Antibody side chains at an acidic and hydrophobic site on NT01EI_0766

This site on the Edwardsiella ictaluri UPF0231 protein NT01EI_0766 posed a mixed chemical problem. Tryptophan, methionine and leucine side chains offered nonpolar surface to cover, but they lay beside acidic groups, which are costly to bury without a polar partner. All binding effects here were estimated from modeled structures, and none was tested by experiment.

Target sequence: MDYEFRHDIGGQVIALFSMGHEAVGHWLNEEVKGDLALLSRIEQEAAALKGSERQWQLEGHEYTLWLDSEEVMVRANQLALESDELDDGMRYYDEESLSLCGLEDFLQVLTRYRSFIQQH

Starting antibody Fv: VH: QVQLVQSGAEVKKPGASVKVSCKASGYFSYVFNINWVRQAPGQGLEWMGEIDIINGETYYDEKFQGRVTMTRDTSISTAYMELSRLRSDDTAVYYCARRMASRGSSFRYWGQGTTVTVSS VL: DIQMTQSPSFLSASVGDRVTITCRASQSIEDGLAWYQQKPEKAPKRLIYKARYLTSGVPSRFSGSGSGTEFTLTISSLQPEDFATYYCQQSADSDITFGQGTKLEIK

Predicted structure:
Amino acid sequence: MDYEFRHDIGGQVIALFSMGHEAVGHWLNEEVKGDLALLSRIEQEAAALKGSERQWQLEGHEYTLWLDSEEVMVRANQLALESDELDDGMRYYDEESLSLCGLEDFLQVLTRYRSFIQQH
Amino acid sequence: QVQLVQSGAEVKKPGASVKVSCKASGYFSYVFNINWVRQAPGQGLEWMGEIDIINGETYYDEKFQGRVTMTRDTSISTAYMELSRLRSDDTAVYYCARRMASRGSSFRYWGQGTTVTVSS
Amino acid sequence: DIQMTQSPSFLSASVGDRVTITCRASQSIEDGLAWYQQKPEKAPKRLIYKARYLTSGVPSRFSGSGSGTEFTLTISSLQPEDFATYYCQQSADSDITFGQGTKLEIK
Repeated sequence: MDYEFRHDIGGQVIALFSMGHEAVGHWLNEEVKGDLALLSRIEQEAAALKGSERQWQLEGHEYTLWLDSEEVMVRANQLALESDELDDGMRYYDEESLSLCGLEDFLQVLTRYRSFIQQH
Repeated sequence: QVQLVQSGAEVKKPGASVKVSCKASGYFSYVFNINWVRQAPGQGLEWMGEIDIINGETYYDEKFQGRVTMTRDTSISTAYMELSRLRSDDTAVYYCARRMASRGSSFRYWGQGTTVTVSS
Repeated sequence: DIQMTQSPSFLSASVGDRVTITCRASQSIEDGLAWYQQKPEKAPKRLIYKARYLTSGVPSRFSGSGSGTEFTLTISSLQPEDFATYYCQQSADSDITFGQGTKLEIK
């Protein structure tokens, strides 16, 4: 997973992800926006899933986070993955609408994001 | 909760083709990398290739290049593997398995296997 | 292609024994290794991913270690249901390769 964190002109944290994980960056920028309490909640929910077959999701305004004990998906709410109406002509998938990664890699992202915010 | 269900056993003559199906169900049915692995009687596991269910991109092991075709039908969450110009040493159990599209990924979910027997 | 070599090919052990199976890669695969258990006429079942993480529902007597080119699967106290064939798998490259397998039998 290739990513970096920066401050924009207004001093807000921007997450930049590449190589098929752009949706994680978008979710951090649009839904999380440096909310450390939210990160702690997500980390607690992930820990509670360890060793189980349970799932947990968090629907935001534009992106939904989904996780189980091993995997994490970030998807745009506009993407109808469970719909019978998946239309090839509409192209439901692009690199900025959906990202799937391992839970360990995702939690490391959250740790680095927290550290970057707390440095200053 | 995630299941991969494969088509039934096949008996074929040398020179024929076989097409095996793999239907995904459960919340992860839209997860994108279906792989095919075969196992000849008394032998080890042999990876054949993979297909991305969403975009249809394929990558085949060199041993099967030119004889294997992997396809999908997104409307029914089903992947297919077709092996042509069958030989008696193609007799094996053929498995579909789901892999995450990230480095270090493994096969978390497996189909029940499809026995293909090639005999004259 | 990355070659995966398992040892031993065959292992006989008693219930309660500590068992170790080794997998070697022809080049570094970092932590990109998984372990599978396969019983006769069944699909493989993943035990370990990323060299050391237990799959959900796998008993804690199973553990994995190693990185780079040398990896081990350990069963700390062998149980009757553990008699099976074990495979390692590298996943560091888009070309997936399996070890030849280790058949574990009851003594």

Numbering is sequential along each chain. Antibody residues are always marked heavy or light, and unmarked residues belong to the target.

At the start, the first two heavy-chain loops covered W66, L81, Y93 and L100. Heavy R98, heavy R108 and light R46 formed salt bridges within the cluster of D68, E70 and E71, while light K50 paired with D105. Each variant was built from the current lead and compared with it, and its swaps were kept only if it became the lead.

The first variant combined heavy F32→Y, heavy A101→P and heavy S102→L, at positions without steady target contacts. Predicted binding was stronger, and it became the current lead. Heavy Y32 hydrogen-bonded to E71, heavy P101 met L100 and heavy L102 met C101, although heavy R98 lost its salt bridge. The added contacts probably outweighed that loss, but no single swap could be credited.

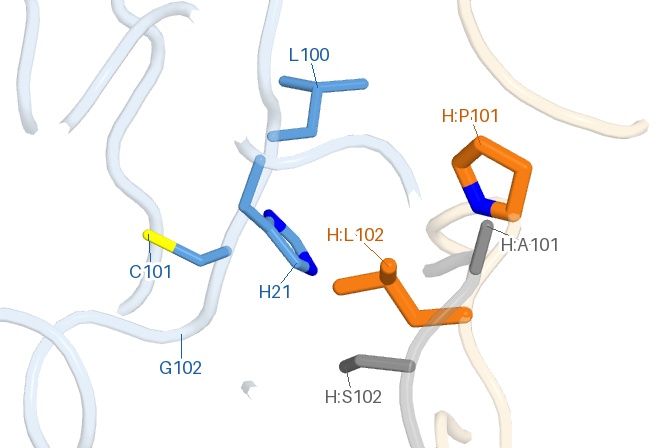
Heavy A101→P and heavy S102→L near L100 and C101, with old side chains gray, new ones orange and target residues blue. Here and below, any dashes link polar atoms that lie close in one sampled model; the description keeps to bonds found in a majority of the models.

Heavy V31→A and heavy I54→L changed residues touching L100 and Y93, respectively, while light R52→S changed one without a partner. The variant was probably a weaker binder in the prediction. The antibody shifted, heavy A31 met M73 and heavy L54 only grazed Y93, suggesting poorer cover of the nonpolar surface.

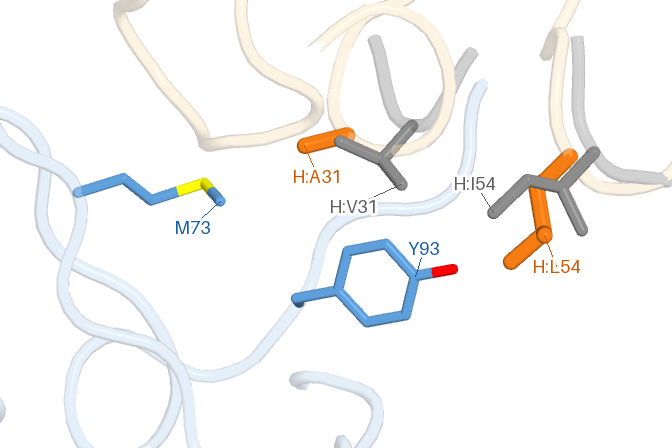
Heavy V31→A and heavy I54→L near M73 and Y93, with the old binder overlaid on the new pose.

Next came heavy Y30→F, heavy Y32→S and light T55→S. Heavy Y30 had rested on L81 and L86, heavy Y32 had bonded to E71, and light T55 had brushed E70. The variant scored below the lead. In a shifted pose, heavy F30 reached a broader hydrophobic patch, but heavy S32 had no partner and heavy M100 and heavy L102 left C101. Those losses may have outweighed the gain.

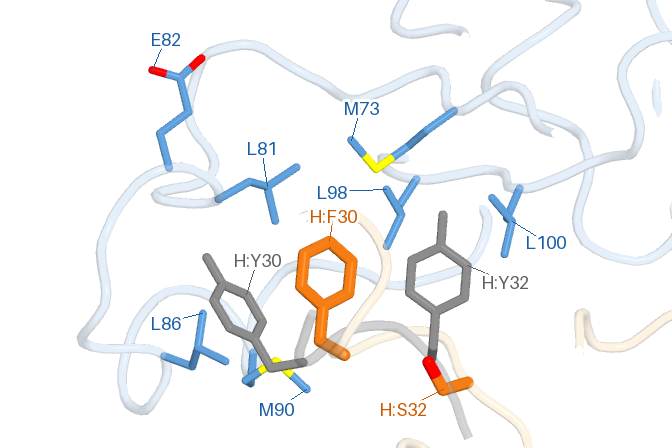
Heavy Y30→F and heavy Y32→S with M73, L81, L86, M90 and L98.

Heavy F28→P replaced a ring lying on W66 and M73, and heavy M100→R replaced a side chain against E71 and C101. The pair was predicted to destabilize the complex greatly. Heavy P28 kept the same neighbors and heavy R100 bonded to the C101 backbone, but heavy Y32 lost its hydrogen bond to E71. Proline may have strained the loop, or arginine may have fitted poorly despite the nearby acid.

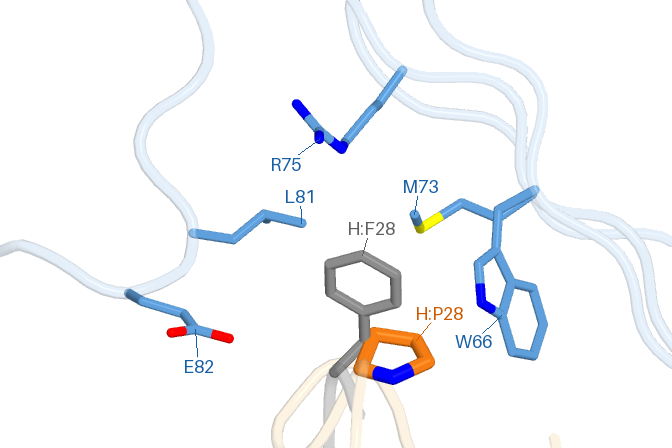
Heavy F28→P beside W66, M73 and R75.

Heavy Y27→W, heavy F28→H and light Y53→H exchanged three rings, which had touched Q55 and W66, W66 and M73, and E104, respectively. Predicted binding was about the same, and the lead stayed. Heavy W27 still covered W66, heavy H28 bonded to E82, and light H53 bonded to E104 as light Y49 let go of it. Other aromatic rings apparently could do comparable work.

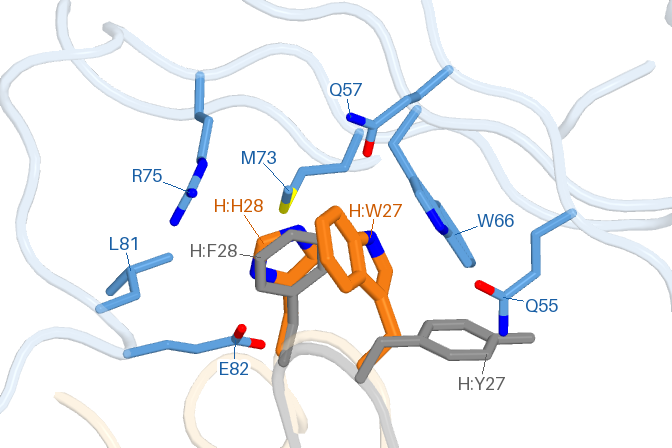
Heavy F28→H and heavy Y27→W among W66, M73, R75 and E82.

Another variant carried heavy Y27→H at Q55 and W66, heavy P101→F at L100, and light K50→N at the D105 salt bridge. It was expected to be a much weaker binder. Heavy H27 retained its neighbors, but heavy F101 scarcely reached L100, light N50 lost D105 and heavy Y32 left E71. Lost charge pairing and an ill-fitting ring in place of proline were both plausible causes.

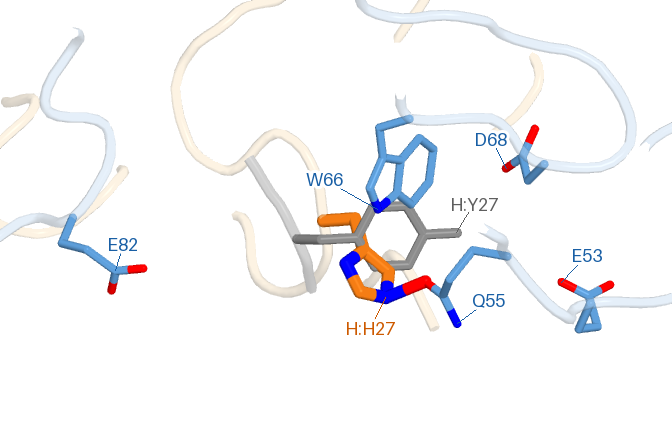
Heavy Y27→H beside Q55 and W66.

Heavy Y30→F, at L81 and L86, was then paired with heavy I54→L, at Y93. Together they were predicted to be harmless, without displacing the lead. Heavy F30 made only glancing contact with M90, while heavy L54 covered Y93 and L98. Packing gained in one place may have offset packing lost in another.

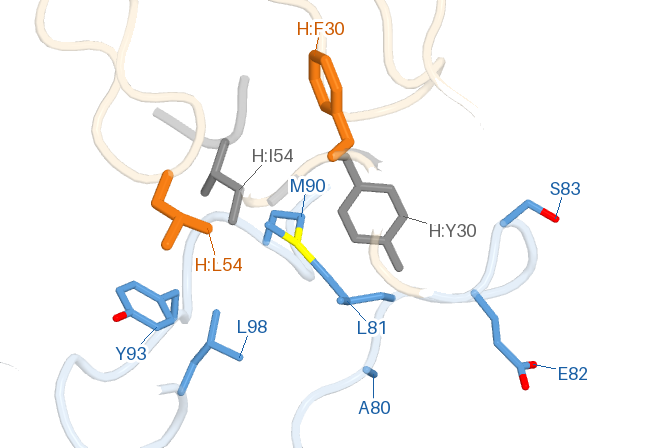
Heavy I54→L and heavy Y30→F near L81, M90, Y93 and L98.

Heavy L102→A shortened a side chain on C101, and light K50→R changed the partner of D105. This variant scored level with the lead and was not kept. Light R50 preserved the salt bridge, while heavy A102 merely brushed L100. Either positive residue seemed to suit D105, and the leucine's bulk appeared dispensable.

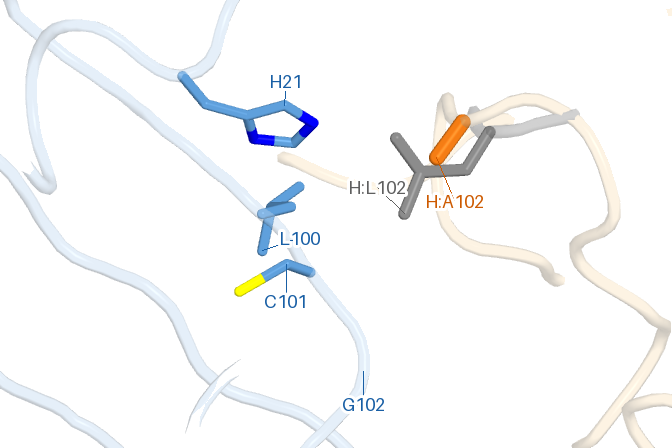
Heavy L102→A near H21, L100 and C101.

Heavy Y30→D and light Y53→S replaced one tyrosine on L81 and L86 and another on E104. Predicted binding was weaker. Heavy D30 formed a salt bridge with R75, but the pose shifted, heavy I54 left Y93, and neither light S53 nor light Y49 held E104. The new charge pair apparently did not repay the lost packing.

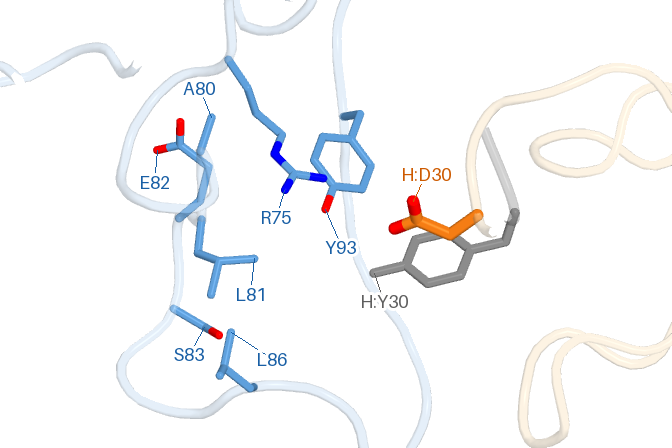
Heavy Y30→D with R75, L81, L86 and Y93.

Heavy Y30→V and heavy I54→F altered the contacts with L81, L86 and Y93, while heavy R108→N replaced the partner of D68, E70 and E71. The set was predicted to be very harmful. The antibody sat differently, with heavy V30 on W66, M73 and L100, heavy F54 hardly engaged and heavy N108 unpaired. Removing the positive charge from the acidic cluster was a likely cause, though it was not isolated.

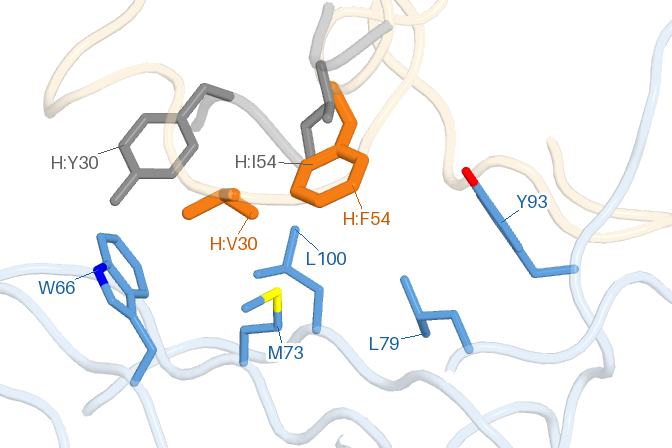
Heavy Y30→V and heavy I54→F near W66, M73, Y93 and L100, with the old binder overlaid on the new pose.

Heavy Y32→S, heavy I54→L and light Y53→S changed residues touching E71, Y93 and E104, respectively. Predicted binding was essentially unchanged, and the lead remained. Neither serine had a steady partner, but in a shifted pose heavy L54 kept Y93, heavy F28 reached E71 and heavy Y27 bonded to Q57. These contacts may have compensated, so the earlier setbacks could not simply be assigned to either serine.

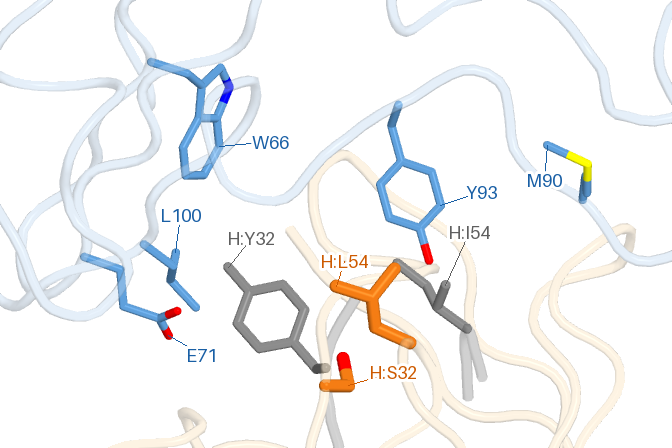
Heavy I54→L and heavy Y32→S with E71, Y93 and L100.

The next swaps were heavy Y27→S at Q55 and W66, heavy L102→Q at C101, and light Y49→K at E70 and E104. The variant scored far below the lead. In a different pose, heavy S27 bonded to Q55 and D68, heavy Q102 to the L98 backbone, and light K49 to H21. These polar contacts were probably poor substitutes for the packing of two aromatic rings.

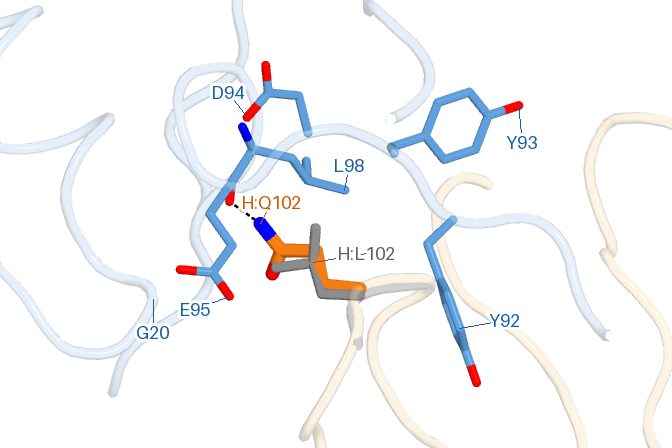
Heavy L102→Q near E95 and L98, with the old binder overlaid on the new pose.

Heavy I54→L, at Y93, was tried with light I96→L, which had no steady contact. The pair was predicted to be helpful and became the current lead. Heavy L54 stayed on Y93 and light L96 remained unengaged. Heavy Y27 traded Q55 for a bond to Q57, and heavy F28 traded W66 for R75. The contacts did not clearly explain the gain, and earlier variants with heavy L54 had shown none.

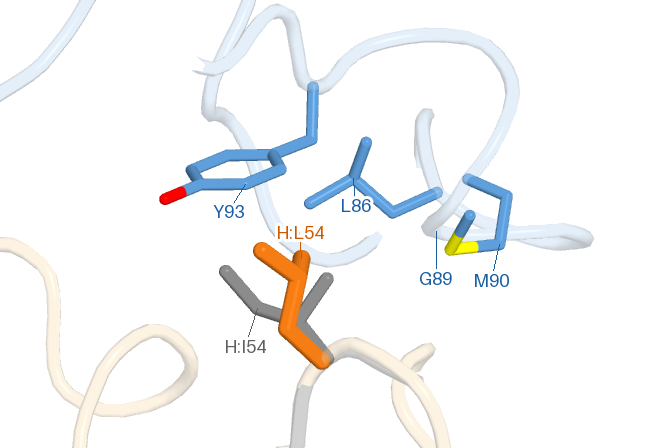
Heavy I54→L beside L86, M90 and Y93.

In this lead, heavy Y30 bonded to the backbone of L81 and E82 and lay against them, S83 and L86. Heavy Y30→F was combined with heavy V31→A, where valine had skimmed M73, L98 and L100, and light A92→Y, at a position without contacts. Predicted binding was much weaker. No reliable pose emerged, so new contacts could not be read, and loss of the backbone bonds was only a possible factor.

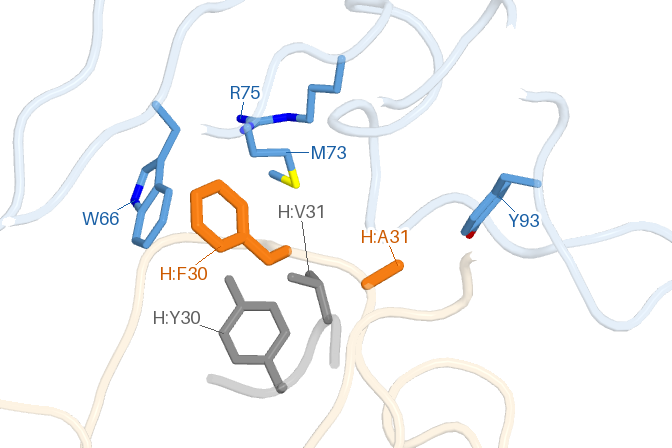
Heavy Y30→F and heavy V31→A near W66, M73, R75 and Y93, with the old binder overlaid on the new pose.

Heavy Y30→F, again at the L81 and E82 backbone, was also paired with light G32→A, where glycine had no steady partner. This was predicted to destabilize the complex severely. The antibody again could not be placed with confidence, leaving the cause unclear. The added methyl group might have disturbed the light-chain loop.

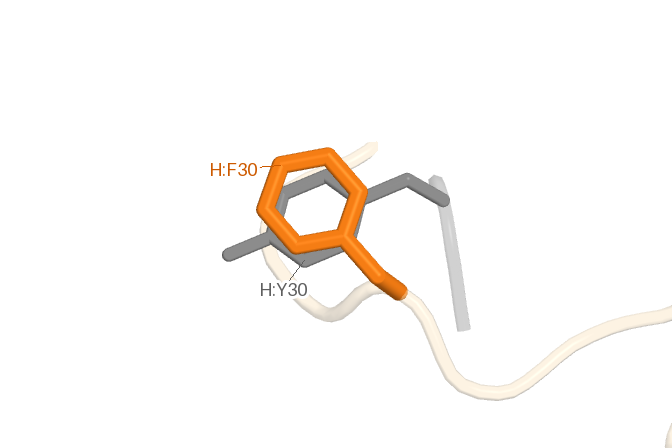
Heavy Y30→F, with the old binder overlaid on the new pose and no target residue near enough to draw.

Heavy Y32→R changed the residue on E71 and L100, light Y53→G the ring on E104, and light S56→L a serine bonded to the G51 and S52 backbone. The variant was expected to be a far weaker binder. Its pose was too uncertain to interpret. Because serine had been tolerated at both tyrosine positions, ring loss alone seemed an unlikely cause. Arginine's fit, glycine's flexibility and leucine's lack of a hydroxyl were all candidates.

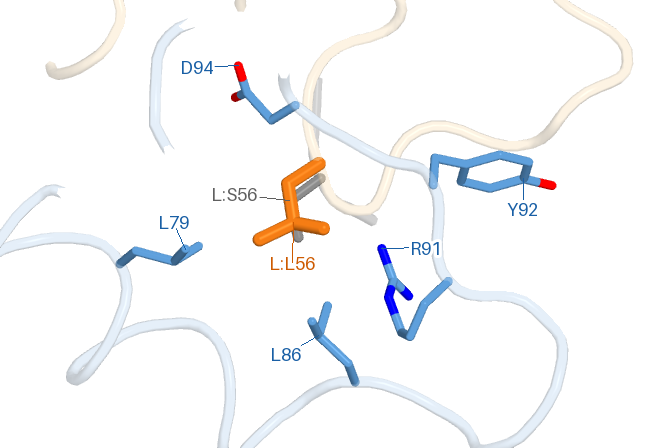
Light S56→L near L79, L86, R91, Y92 and D94, with the old binder overlaid on the new pose.

Heavy F28→G removed a ring from M73, R75 and L81, alongside heavy Y30→D at the stretch from L81 to L86 and heavy L102→I at C101. The combination was predicted to be harmful. In a different pose, the heavy G28 backbone bonded to Q55, heavy D30 paired with R75 and heavy I102 met L98 and L100. Again, a salt bridge to R75 seemed not to make up for lost aromatic packing.

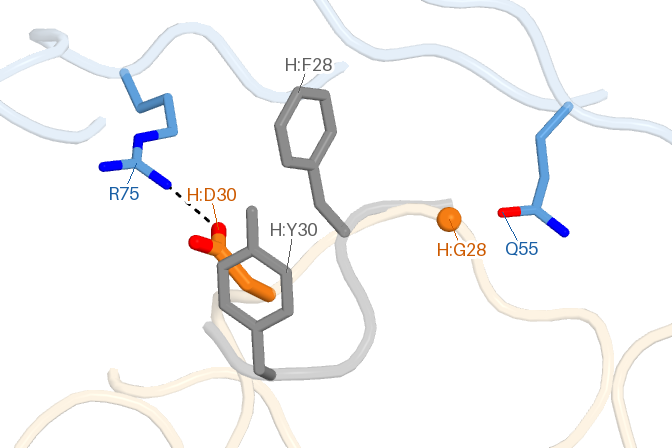
Heavy Y30→D and heavy F28→G near Q55 and R75, with the old binder overlaid on the new pose.

Heavy Y30→F, at that same stretch, was joined by heavy D52→N and light R52→S, both replacing residues without steady target contacts. The variant scored above the lead and replaced it. Heavy F30 rested on L86 without the backbone bonds, heavy Y27 gained M73, and heavy N52 and light S52 stayed unengaged. Contacts explained little here. Heavy F30 and light S52 had both appeared in poorer variants, so removing heavy D52's negative charge may have suited this acidic target, but that swap was never tested alone.

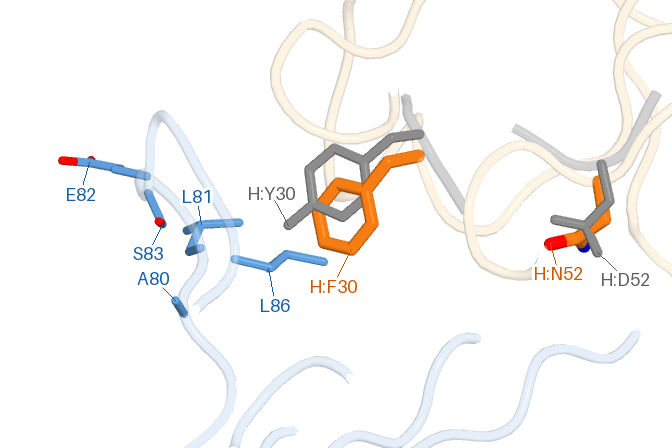
Heavy Y30→F and heavy D52→N near L81, E82, S83 and L86.

That variant was the best overall, with a confidently modeled interface and far stronger predicted binding than the start. It carried heavy Y30→F, heavy F32→Y, heavy D52→N, heavy I54→L, heavy A101→P, heavy S102→L, light R52→S and light I96→L.

Final sequence: VH: QVQLVQSGAEVKKPGASVKVSCKASGYFSFVYNINWVRQAPGQGLEWMGEINILNGETYYDEKFQGRVTMTRDTSISTAYMELSRLRSDDTAVYYCARRMPLRGSSFRYWGQGTTVTVSS VL: DIQMTQSPSFLSASVGDRVTITCRASQSIEDGLAWYQQKPEKAPKRLIYKASYLTSGVPSRFSGSGSGTEFTLTISSLQPEDFATYYCQQSADSDLTFGQGTKLEIK

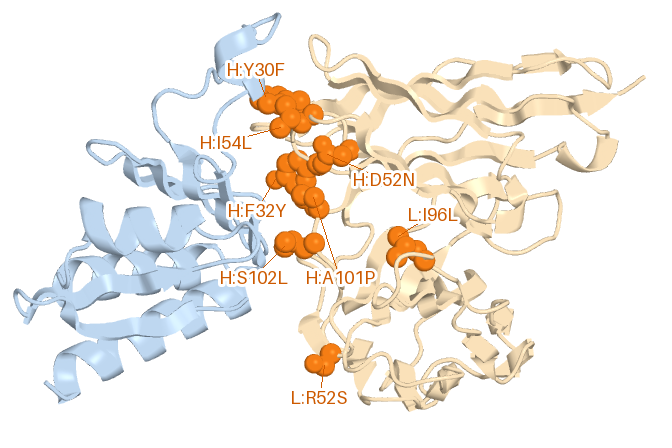
The whole final complex, with the target pale blue, the antibody pale orange and side chains that differ from the start as orange spheres.

For the nonpolar surface, the predictions favored aromatic rings at heavy 27 and heavy 28 over W66 and M73, and leucine or isoleucine at heavy 54 on Y93. Heavy 30 did best with a ring near L86, although phenylalanine's outcome depended strongly on the accompanying swaps. Heavy V31, heavy M100 and heavy P101 covered L98, L100 and C101, while heavy 102 tolerated alanine in place of leucine.

For the polar surface, they favored keeping heavy R108 and light R46 at the acidic cluster, lysine or arginine at light 50 for D105, light Y49 at E70 and E104, and light S56 against the target backbone. Tyrosines at heavy 32 and light 53 suited E71 and E104 but appeared replaceable. With the caution that every swap came in a group, the predictions argued against neutralizing heavy R108 or light K50, removing the rings at heavy 27, heavy 28 or heavy 30, and placing arginine at heavy 100 or phenylalanine at heavy 101.